Side-chain edits in a minibinder directed at an NFACT RNA-binding domain-containing protein

The target, an NFACT RNA-binding domain-containing protein, was represented by this sequence: MGKRDGAKHDGWDTHEVDGFEILVGLSAKENDRLTLRVADPLDVWMHAAGCPGSHVIVRNPDKLDVLPRPVLQRAAALAVKHSKAKNASGKVSVHVCRACDVSKRRGAPAGQVQLKRYDTLKVYAAD

The starting design was a helical minibinder of 94 residues: MLKNLTEEQLERLIRVTFEEIRELGIKYGNFRELFAEAAQGLTEEEFEELAREAEAAPQREFTEEEIERARRRMRKLVRLLRFLRRRLEEKRAQ

This is the structural model for those sequences.
């Protein structure tokens, strides 16, 4: 029996969109844990560009080399909703990459990471 | 996970993925490499529709790097479309 909203880990929220599981970090420390320990290498990682916000993971158990656009757009909208840009009047840029392309320098503050490569999506915040 | 997608969800994702393939083919439609790539994943009706729309679209100049990036994107989208269609066939056979 799968559980979507009933996950007992208080460090992230879980959403389901078109059969894909999306995880949203709830604090800087839990963002690090989600990104660096929980995510599989080929999962998709997202974060609102240029401002503080949650890390968002789209689970990719079938290891697809591209995920459907509606799933990615919804995940990016969640990244904006859980960021300092959530009340922006227009679309917000969201960095998108694979979890394996995210790293953290030793000593960096919680939630602060480096991206080896990324793409950008522009979306409105999720409702 | 993905094996639990409903028939309705799969049909929606297939439609959206085909539209993305169409958009890409129309944008770069004067470059034969992209048409060959798209043909590998489309039905005859889908390919004929794409070809007609691409011929009507304005011609543009692109760098070799832009064309190669588009070709790689098209290949990925065609693979996704095939994956989704296979899952739909499996769902309908249940």
């Amino acid at each position: 029996m799968g559980k979507r909203d009933g996950a007992k880990h208080d460090g992230w929220d879980t959403h389901e969109v078109d059969g894909f599981e999306i995880l949203v970090g709830l604090s800087a420390k839990e963002n690090d844990r989600l990104t660096l320990r929980v995510a599989d290498p080929l999962d998709v990682w997202m974060h609102a560009a240029g401002c503080p916000g949650s890390h968002v993971i789209v689970r990719n158990p079938d290891k697809l080399d591209v995920l459907p656009r509606p799933v990615l757009q919804r995940a990016a909208a969640l990244a904006v909703k859980h960021s300092k840009a959530k009340n922006a009047s227009g679309k917000v840029s969201v960095h998108v990459c694979r979890a394996c392309d995210v790293s953290k320098r030793r000593g960096a503050p919680a939630g602060q990471v480096q991206l080896k490569r990324y793409d950008t999506l522009k979306v409105y915040a999720a409702d | 996970m993905l094996k639990n997608l409903t028939e309705e969800q799969l049909e929606r994702l297939i439609r959206v993925t085909f539209e993305e393939i169409r958009e890409l083919g129309i944008k770069y439609g004067n470059f034969r490499e992209l048409f060959a790539e798209a043909a590998q994943g489309l039905t005859e009706e889908e390919f004929e529709e794409l070809a007609r729309e691409a011929e009507a679209a304005p011609q543009r100049e692109f760098t070799e790097e832009e064309i190669e990036r588009a070709r790689r994107r098209m290949r990925k989208l065609v693979r996704l479309l095939r994956f989704l269609r296979r899952r739909l066939e499996e769902k309908r056979a249940q």

The site considered here consisted mostly of target loops. One stretch held D18 and G19, followed by the strand residue F20. Another ran from R59 to P68 and led into a helix bearing R69, P70 and V71. Together they placed nonpolar side chains, including F20, L64, V66 and the prolines, among the acidic D18, D62 and D65. All structures and binding outcomes described here were predicted computationally, and none was measured in an experiment.

Under E23R, the first trial, predicted binding was worse than that of the starting design. The edit reversed a charge in helix 1 of the binder. Neither version could be placed reliably on the target, so no particular contact accounted for the loss.

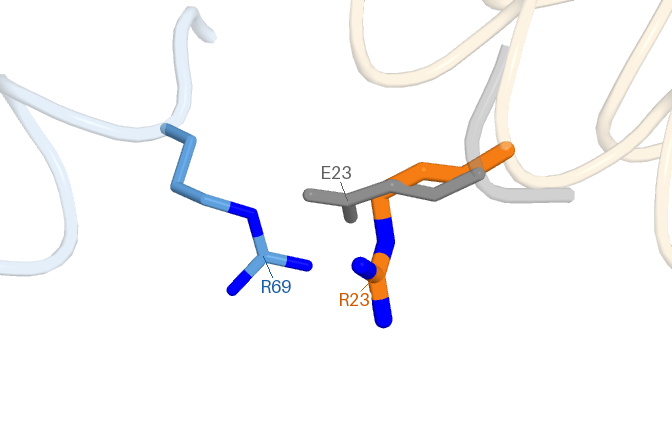
E23R and target R69, with the old side chain in gray, the new one in orange and target residues in blue. Throughout, dashed lines are the polar contacts of just the one model drawn; the description keeps to bonds found in a majority of the models.

With L2A in place, the binder was predicted to bind about as well as the starting design. Trimming this leucine in the N-terminal loop removed nonpolar surface and left the binding orientation unsettled. The edit was not kept.

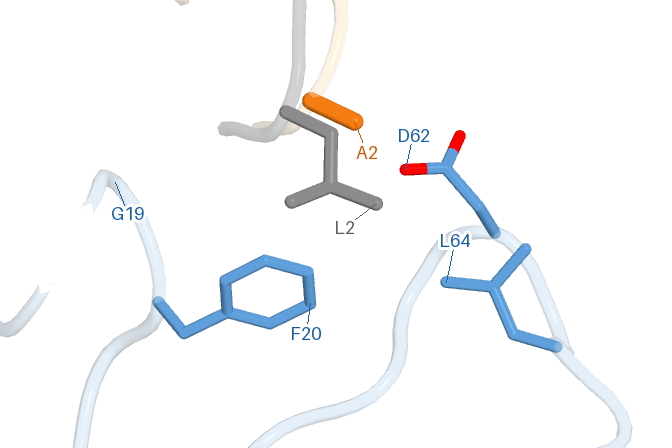
L2A, shown with target G19, F20, D62 and L64.

Following K76F, predicted affinity decreased relative to the starting design. An aromatic ring replaced a flexible, positively charged side chain in the binder's helix 4, but both complexes were too uncertain to show why this hurt.

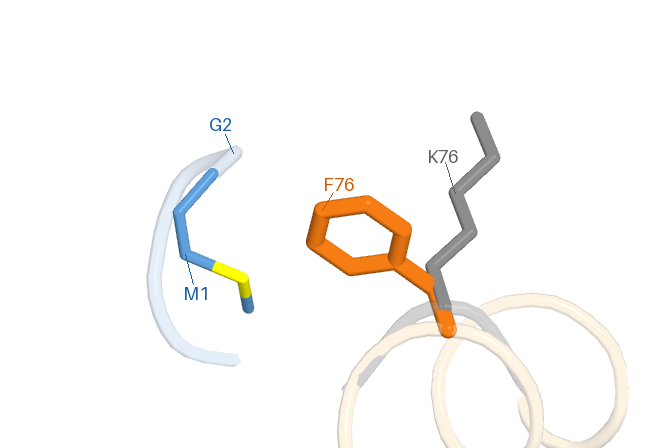
K76F with target M1 and G2, the old binder superimposed on the new pose.

L80T was probably indistinguishable from the starting design in computed binding. Threonine is smaller, more polar and less suited to a helix than leucine. With no dependable complex for either version, however, the tie said little about the needs of this helix 4 position, and leucine stayed.

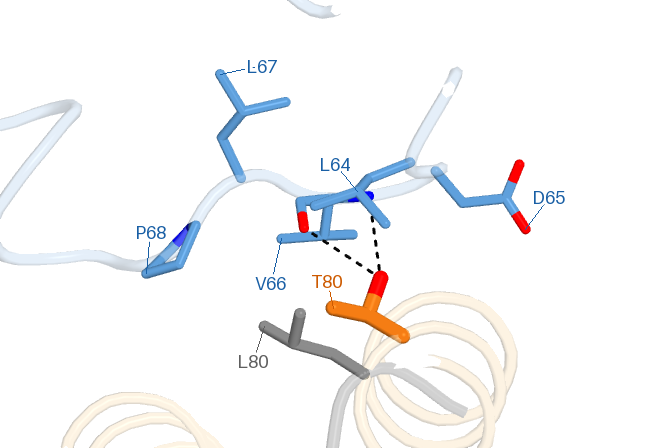
L80T, shown with target residues L64 to P68.

The R12V variant was expected to bind more weakly than the starting design. It exchanged a long, charged side chain in helix 1 for a short, branched one. Its position on the target remained uncertain, leaving the loss unexplained.

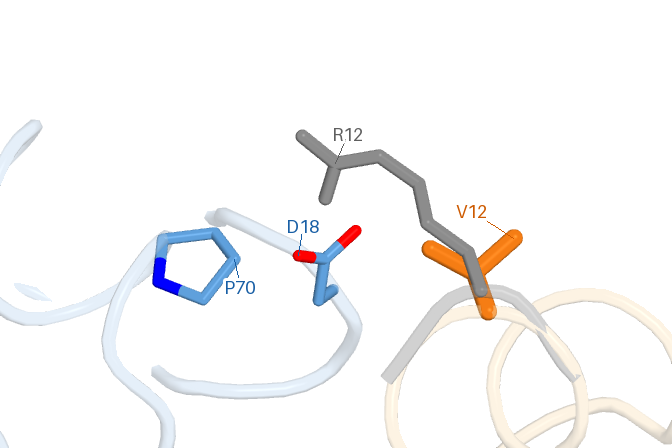
R12V, shown with target D18 and P70.

Under K76Y, modelled binding was worse than that of the starting design. Tyrosine, like phenylalanine, removed a positive charge from helix 4 and added a bulky ring. Either change might have been responsible, but no reliable interface was available to distinguish them.

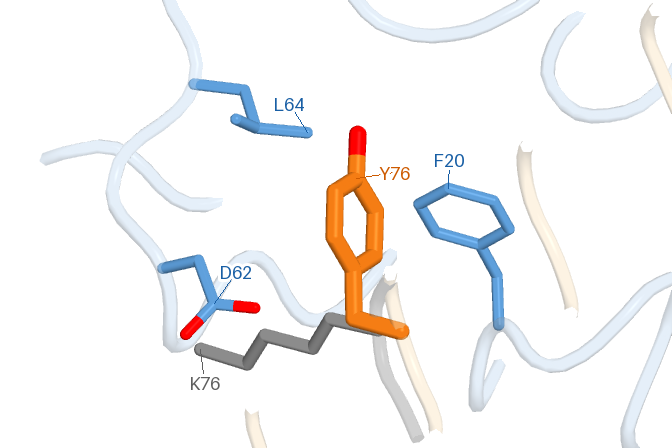
K76Y with target F20, D62 and L64, the old binder superimposed on the new pose.

With V16G in place, the binder was predicted to bind less well than the starting design. There were no trustworthy contacts to compare, although glycine makes a backbone more flexible and may have destabilized helix 1.

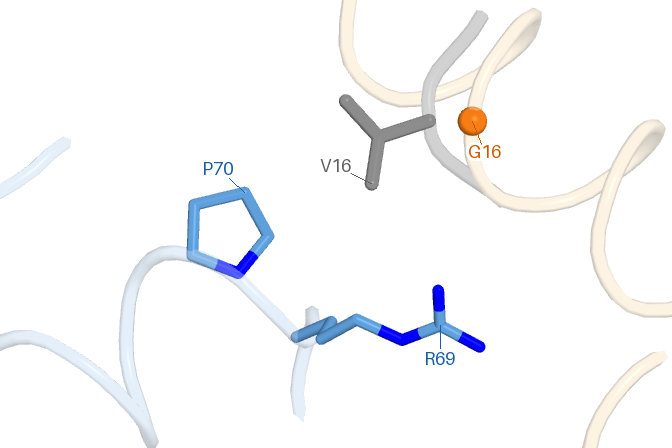
V16G, shown with target R69 and P70.

Following R79Y, computed affinity decreased, and the starting design remained the best design so far. The edit replaced a charged helix 4 side chain with a neutral aromatic one. Neither version settled convincingly on the target, so the cause was unclear.

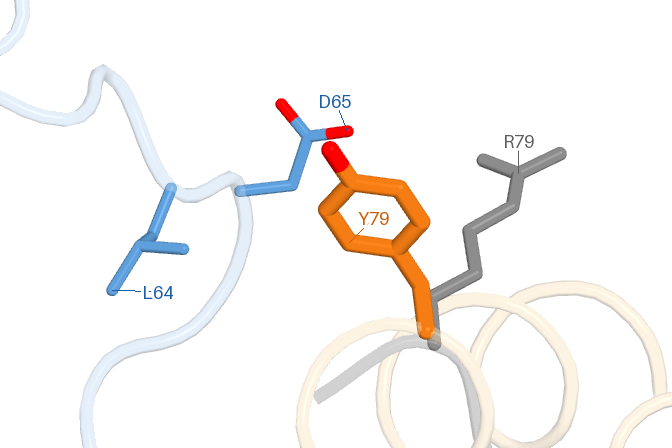
R79Y, shown with target L64 and D65.

L13F was predicted to bind far more tightly than the starting design, and it became the best design so far. With leucine at this helix 1 position, the binder had lacked a dependable orientation. Phenylalanine lay against target D18, F20, P68, P70 and V71, spanning both stretches of the site. A broad, flat ring pairs well with prolines and other aromatic rings, and it probably anchored the binder by covering this largely nonpolar patch more fully than leucine could.

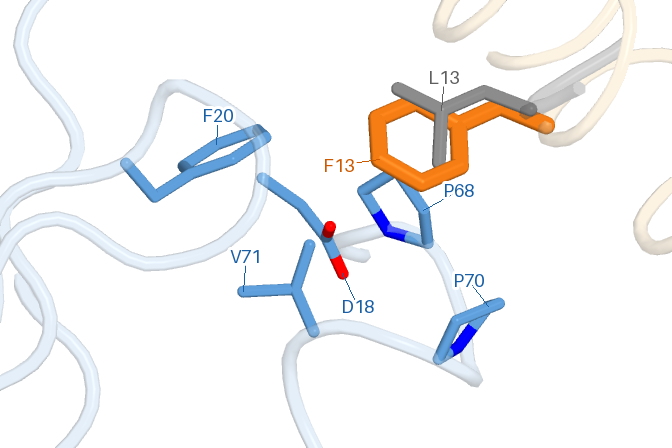
L13F, shown with target D18, F20, P68, P70 and V71.

Adding L80E gave a variant expected to bind far more weakly than the L13F design. The helix 4 leucine had rested on target V66 and P68, whereas with glutamate the complex could no longer be modelled reliably. A negative charge was probably costly on this nonpolar surface, close to acidic target residues. The earlier tolerance of threonine may simply have reflected a design with no settled interface to lose.

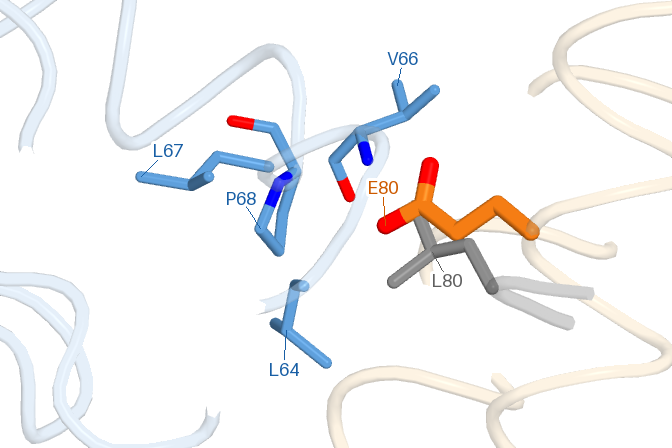
L80E, shown with target L64, V66, L67 and P68.

Under L2H, predicted binding was better, and L2H + L13F became the best design so far. Leucine in the binder's N-terminal loop had touched target F20, D62 and L64, while histidine kept F20 and D62 and gave up L64. These contacts alone did not explain the gain. A ring with polar nitrogens may have suited a spot between an aromatic and an acidic residue, offering something that neither leucine nor alanine could.

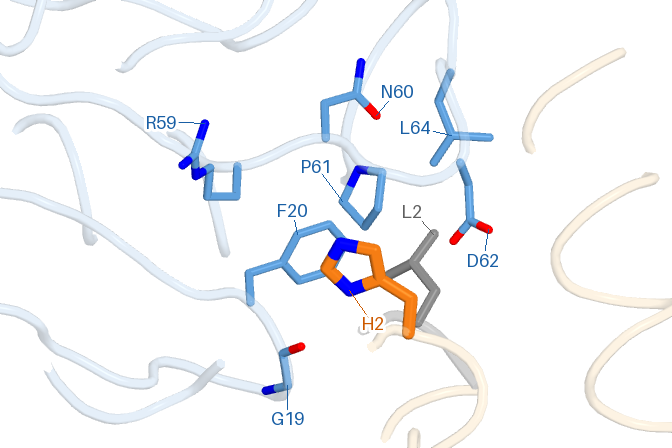
L2H, shown with target G19, F20, R59 to D62 and L64.

With Q9L in place, the binder was predicted to bind far worse than the best design so far. Glutamine in helix 1 had lain against target D18, and the leucine variant had no well-defined position on the target. The likely inference was that an aspartate tolerated a polar amide beside it much better than a hydrocarbon, which would displace water without compensation.

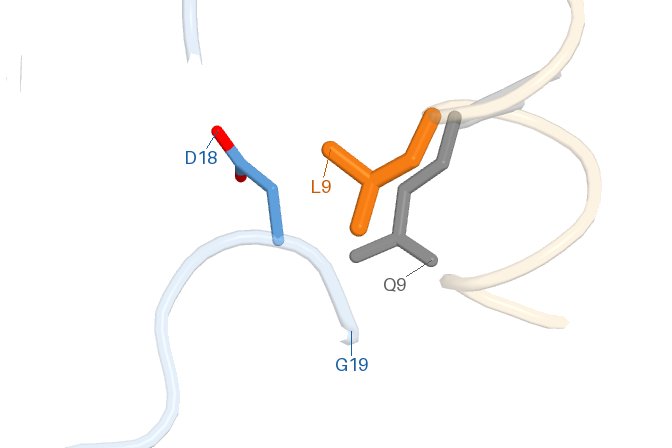
Q9L with target D18 and G19, the variant superimposed on the earlier design's pose.

Following F83L, predicted affinity decreased relative to the best design so far. The helix 4 phenylalanine had covered target D62 and L64, but leucine reached only L64. The binder's N-terminal contacts also changed: M1 gained a backbone hydrogen bond to target D62 but lost target E21 and P61, and binder H2 lost target F20. The larger ring may therefore have both covered the target loop and helped position the binder's N-terminus, and it was retained.

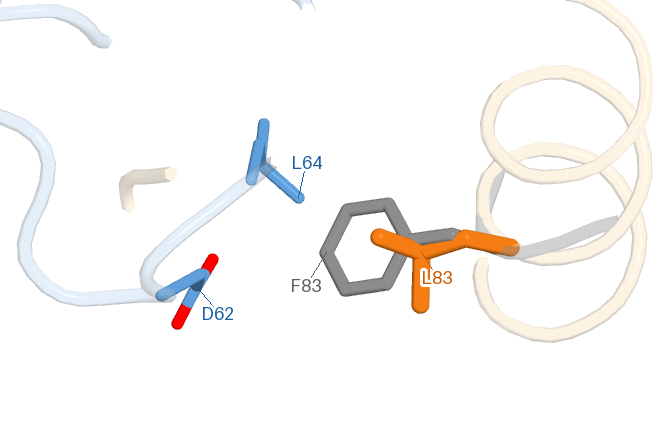
F83L, shown with target D62 and L64.

L80M was far looser than the best design so far in computed binding. Leucine's contacts with target V66 and P68 gave way to an uncertain complex, as they had with glutamate. Since methionine is also nonpolar, hydrophobicity alone seemed insufficient. Once an interface had formed, the position apparently favored leucine's compact, branched shape over a longer, more flexible chain.

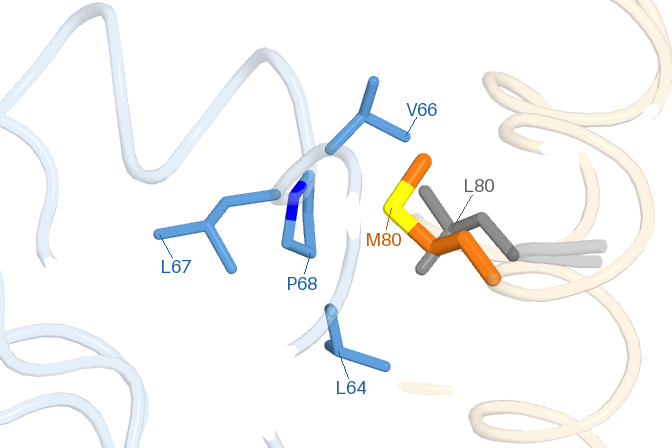
L80M, shown with target L64, V66, L67 and P68.

The M1F variant was expected to bind more weakly than the best design so far. Methionine at the tip of the binder's N-terminal loop had touched target F20, E21 and P61, whereas phenylalanine kept only E21. The flexible chain may have followed this surface more closely than a rigid ring could, and methionine stayed.

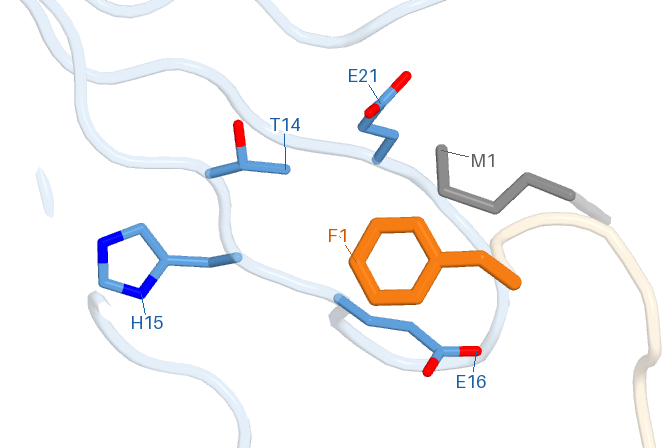
M1F with target T14, H15, E16 and E21, the old binder superimposed on the new pose.

Under F13Y, modelled binding was far worse than that of the best design so far. Tyrosine preserved the contacts with target D18, P68, P70 and V71 and added a hydrogen bond to D18, but it lost F20. Accommodating the hydroxyl may have drawn the ring away from its aromatic partner. The new hydrogen bond was evidently no guarantee of a better prediction, and phenylalanine was kept.

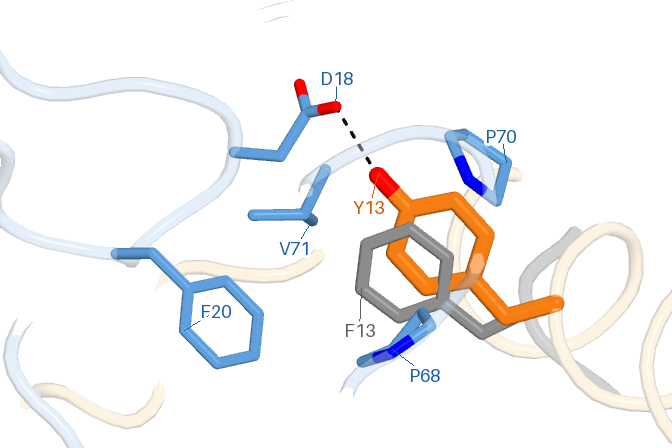
F13Y, shown with target D18, F20, P68, P70 and V71.

With V16A in place, the binder was predicted to bind better, and the edit was carried forward alongside L2H + L13F. Both valine and alanine touched target P70, and binder R12 lost its own contact with that proline, so the contacts offered no clear explanation. Alanine favors a helix more than either valine or glycine does, and it may have steadied helix 1 while keeping a methyl group against the proline. This reading also fitted the loss with V16G, although that edit had been made in the starting design.

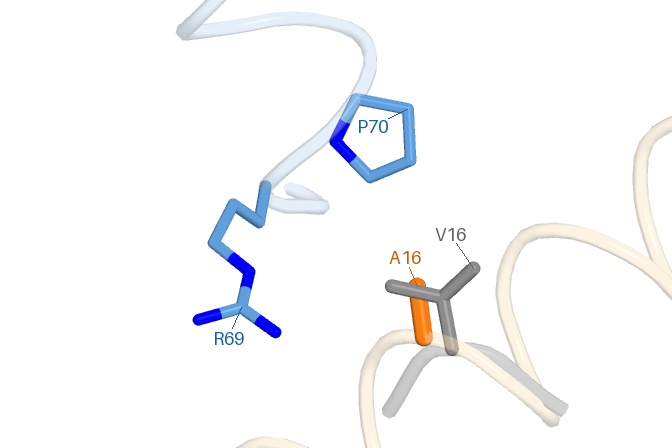
V16A, shown with target R69 and P70.

Following F13Q, predicted affinity fell sharply relative to the best design so far. Phenylalanine had joined target D18 and F20 to P68, P70 and V71, and with glutamine the binder could no longer be positioned with confidence. A flexible, polar side chain probably made a poor cover for this patch. Together with the leucine and tyrosine variants, this suggested a need for a side chain that was both aromatic and wholly nonpolar.

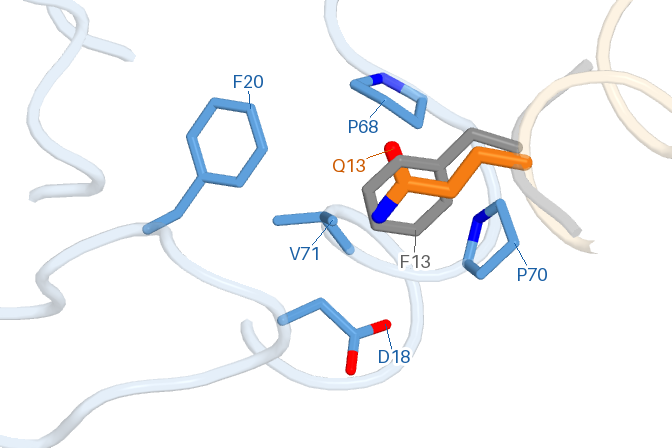
F13Q, shown with target D18, F20, P68, P70 and V71.

The best design overall carried L2H + L13F + V16A and was predicted to bind far better than the starting design, with a confidently modelled interface. Its sequence was: MHKNLTEEQLERFIRATFEEIRELGIKYGNFRELFAEAAQGLTEEEFEELAREAEAAPQREFTEEEIERARRRMRKLVRLLRFLRRRLEEKRAQ

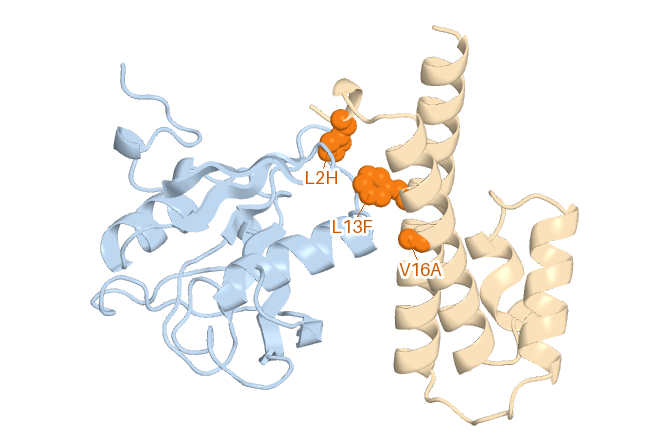
The whole final complex, with the target in pale blue, the binder in pale orange and the side chains changed by L2H + L13F + V16A as orange spheres.

Taken together, the predictions favored a closely fitted nonpolar center with a polar rim. In helix 1, phenylalanine at binder position 13 covered target F20, P68, P70 and V71, and a small alanine at position 16 sat against P70. In helix 4, leucine at position 80 fitted target V66 and P68, and phenylalanine at position 83 covered D62 and L64. At the edge, the predictions favored glutamine at position 9 beside target D18 and histidine at position 2, which in the final model touched target F20 and P61 and formed a hydrogen bond to D62. Binder L5 lay against target G19.

Complementary charges completed the final model. Binder R12, R79 and R87 formed salt bridges with target D18, D65 and D62, respectively, and binder K76 lay along target D65 and V66. Target R69 formed a salt bridge with binder E23 and touched binder E20. The losses at positions 12, 23, 76 and 79 were consistent with keeping these charges, although those trials lacked reliable complexes and did not test the pairings directly. The predictions argued most strongly against leucine or polar groups at position 13, glutamate or methionine at position 80, and leucine at position 9. They also disfavored trimming the ring at position 83 to leucine, placing glycine at position 16, and replacing the flexible N-terminal methionine with phenylalanine.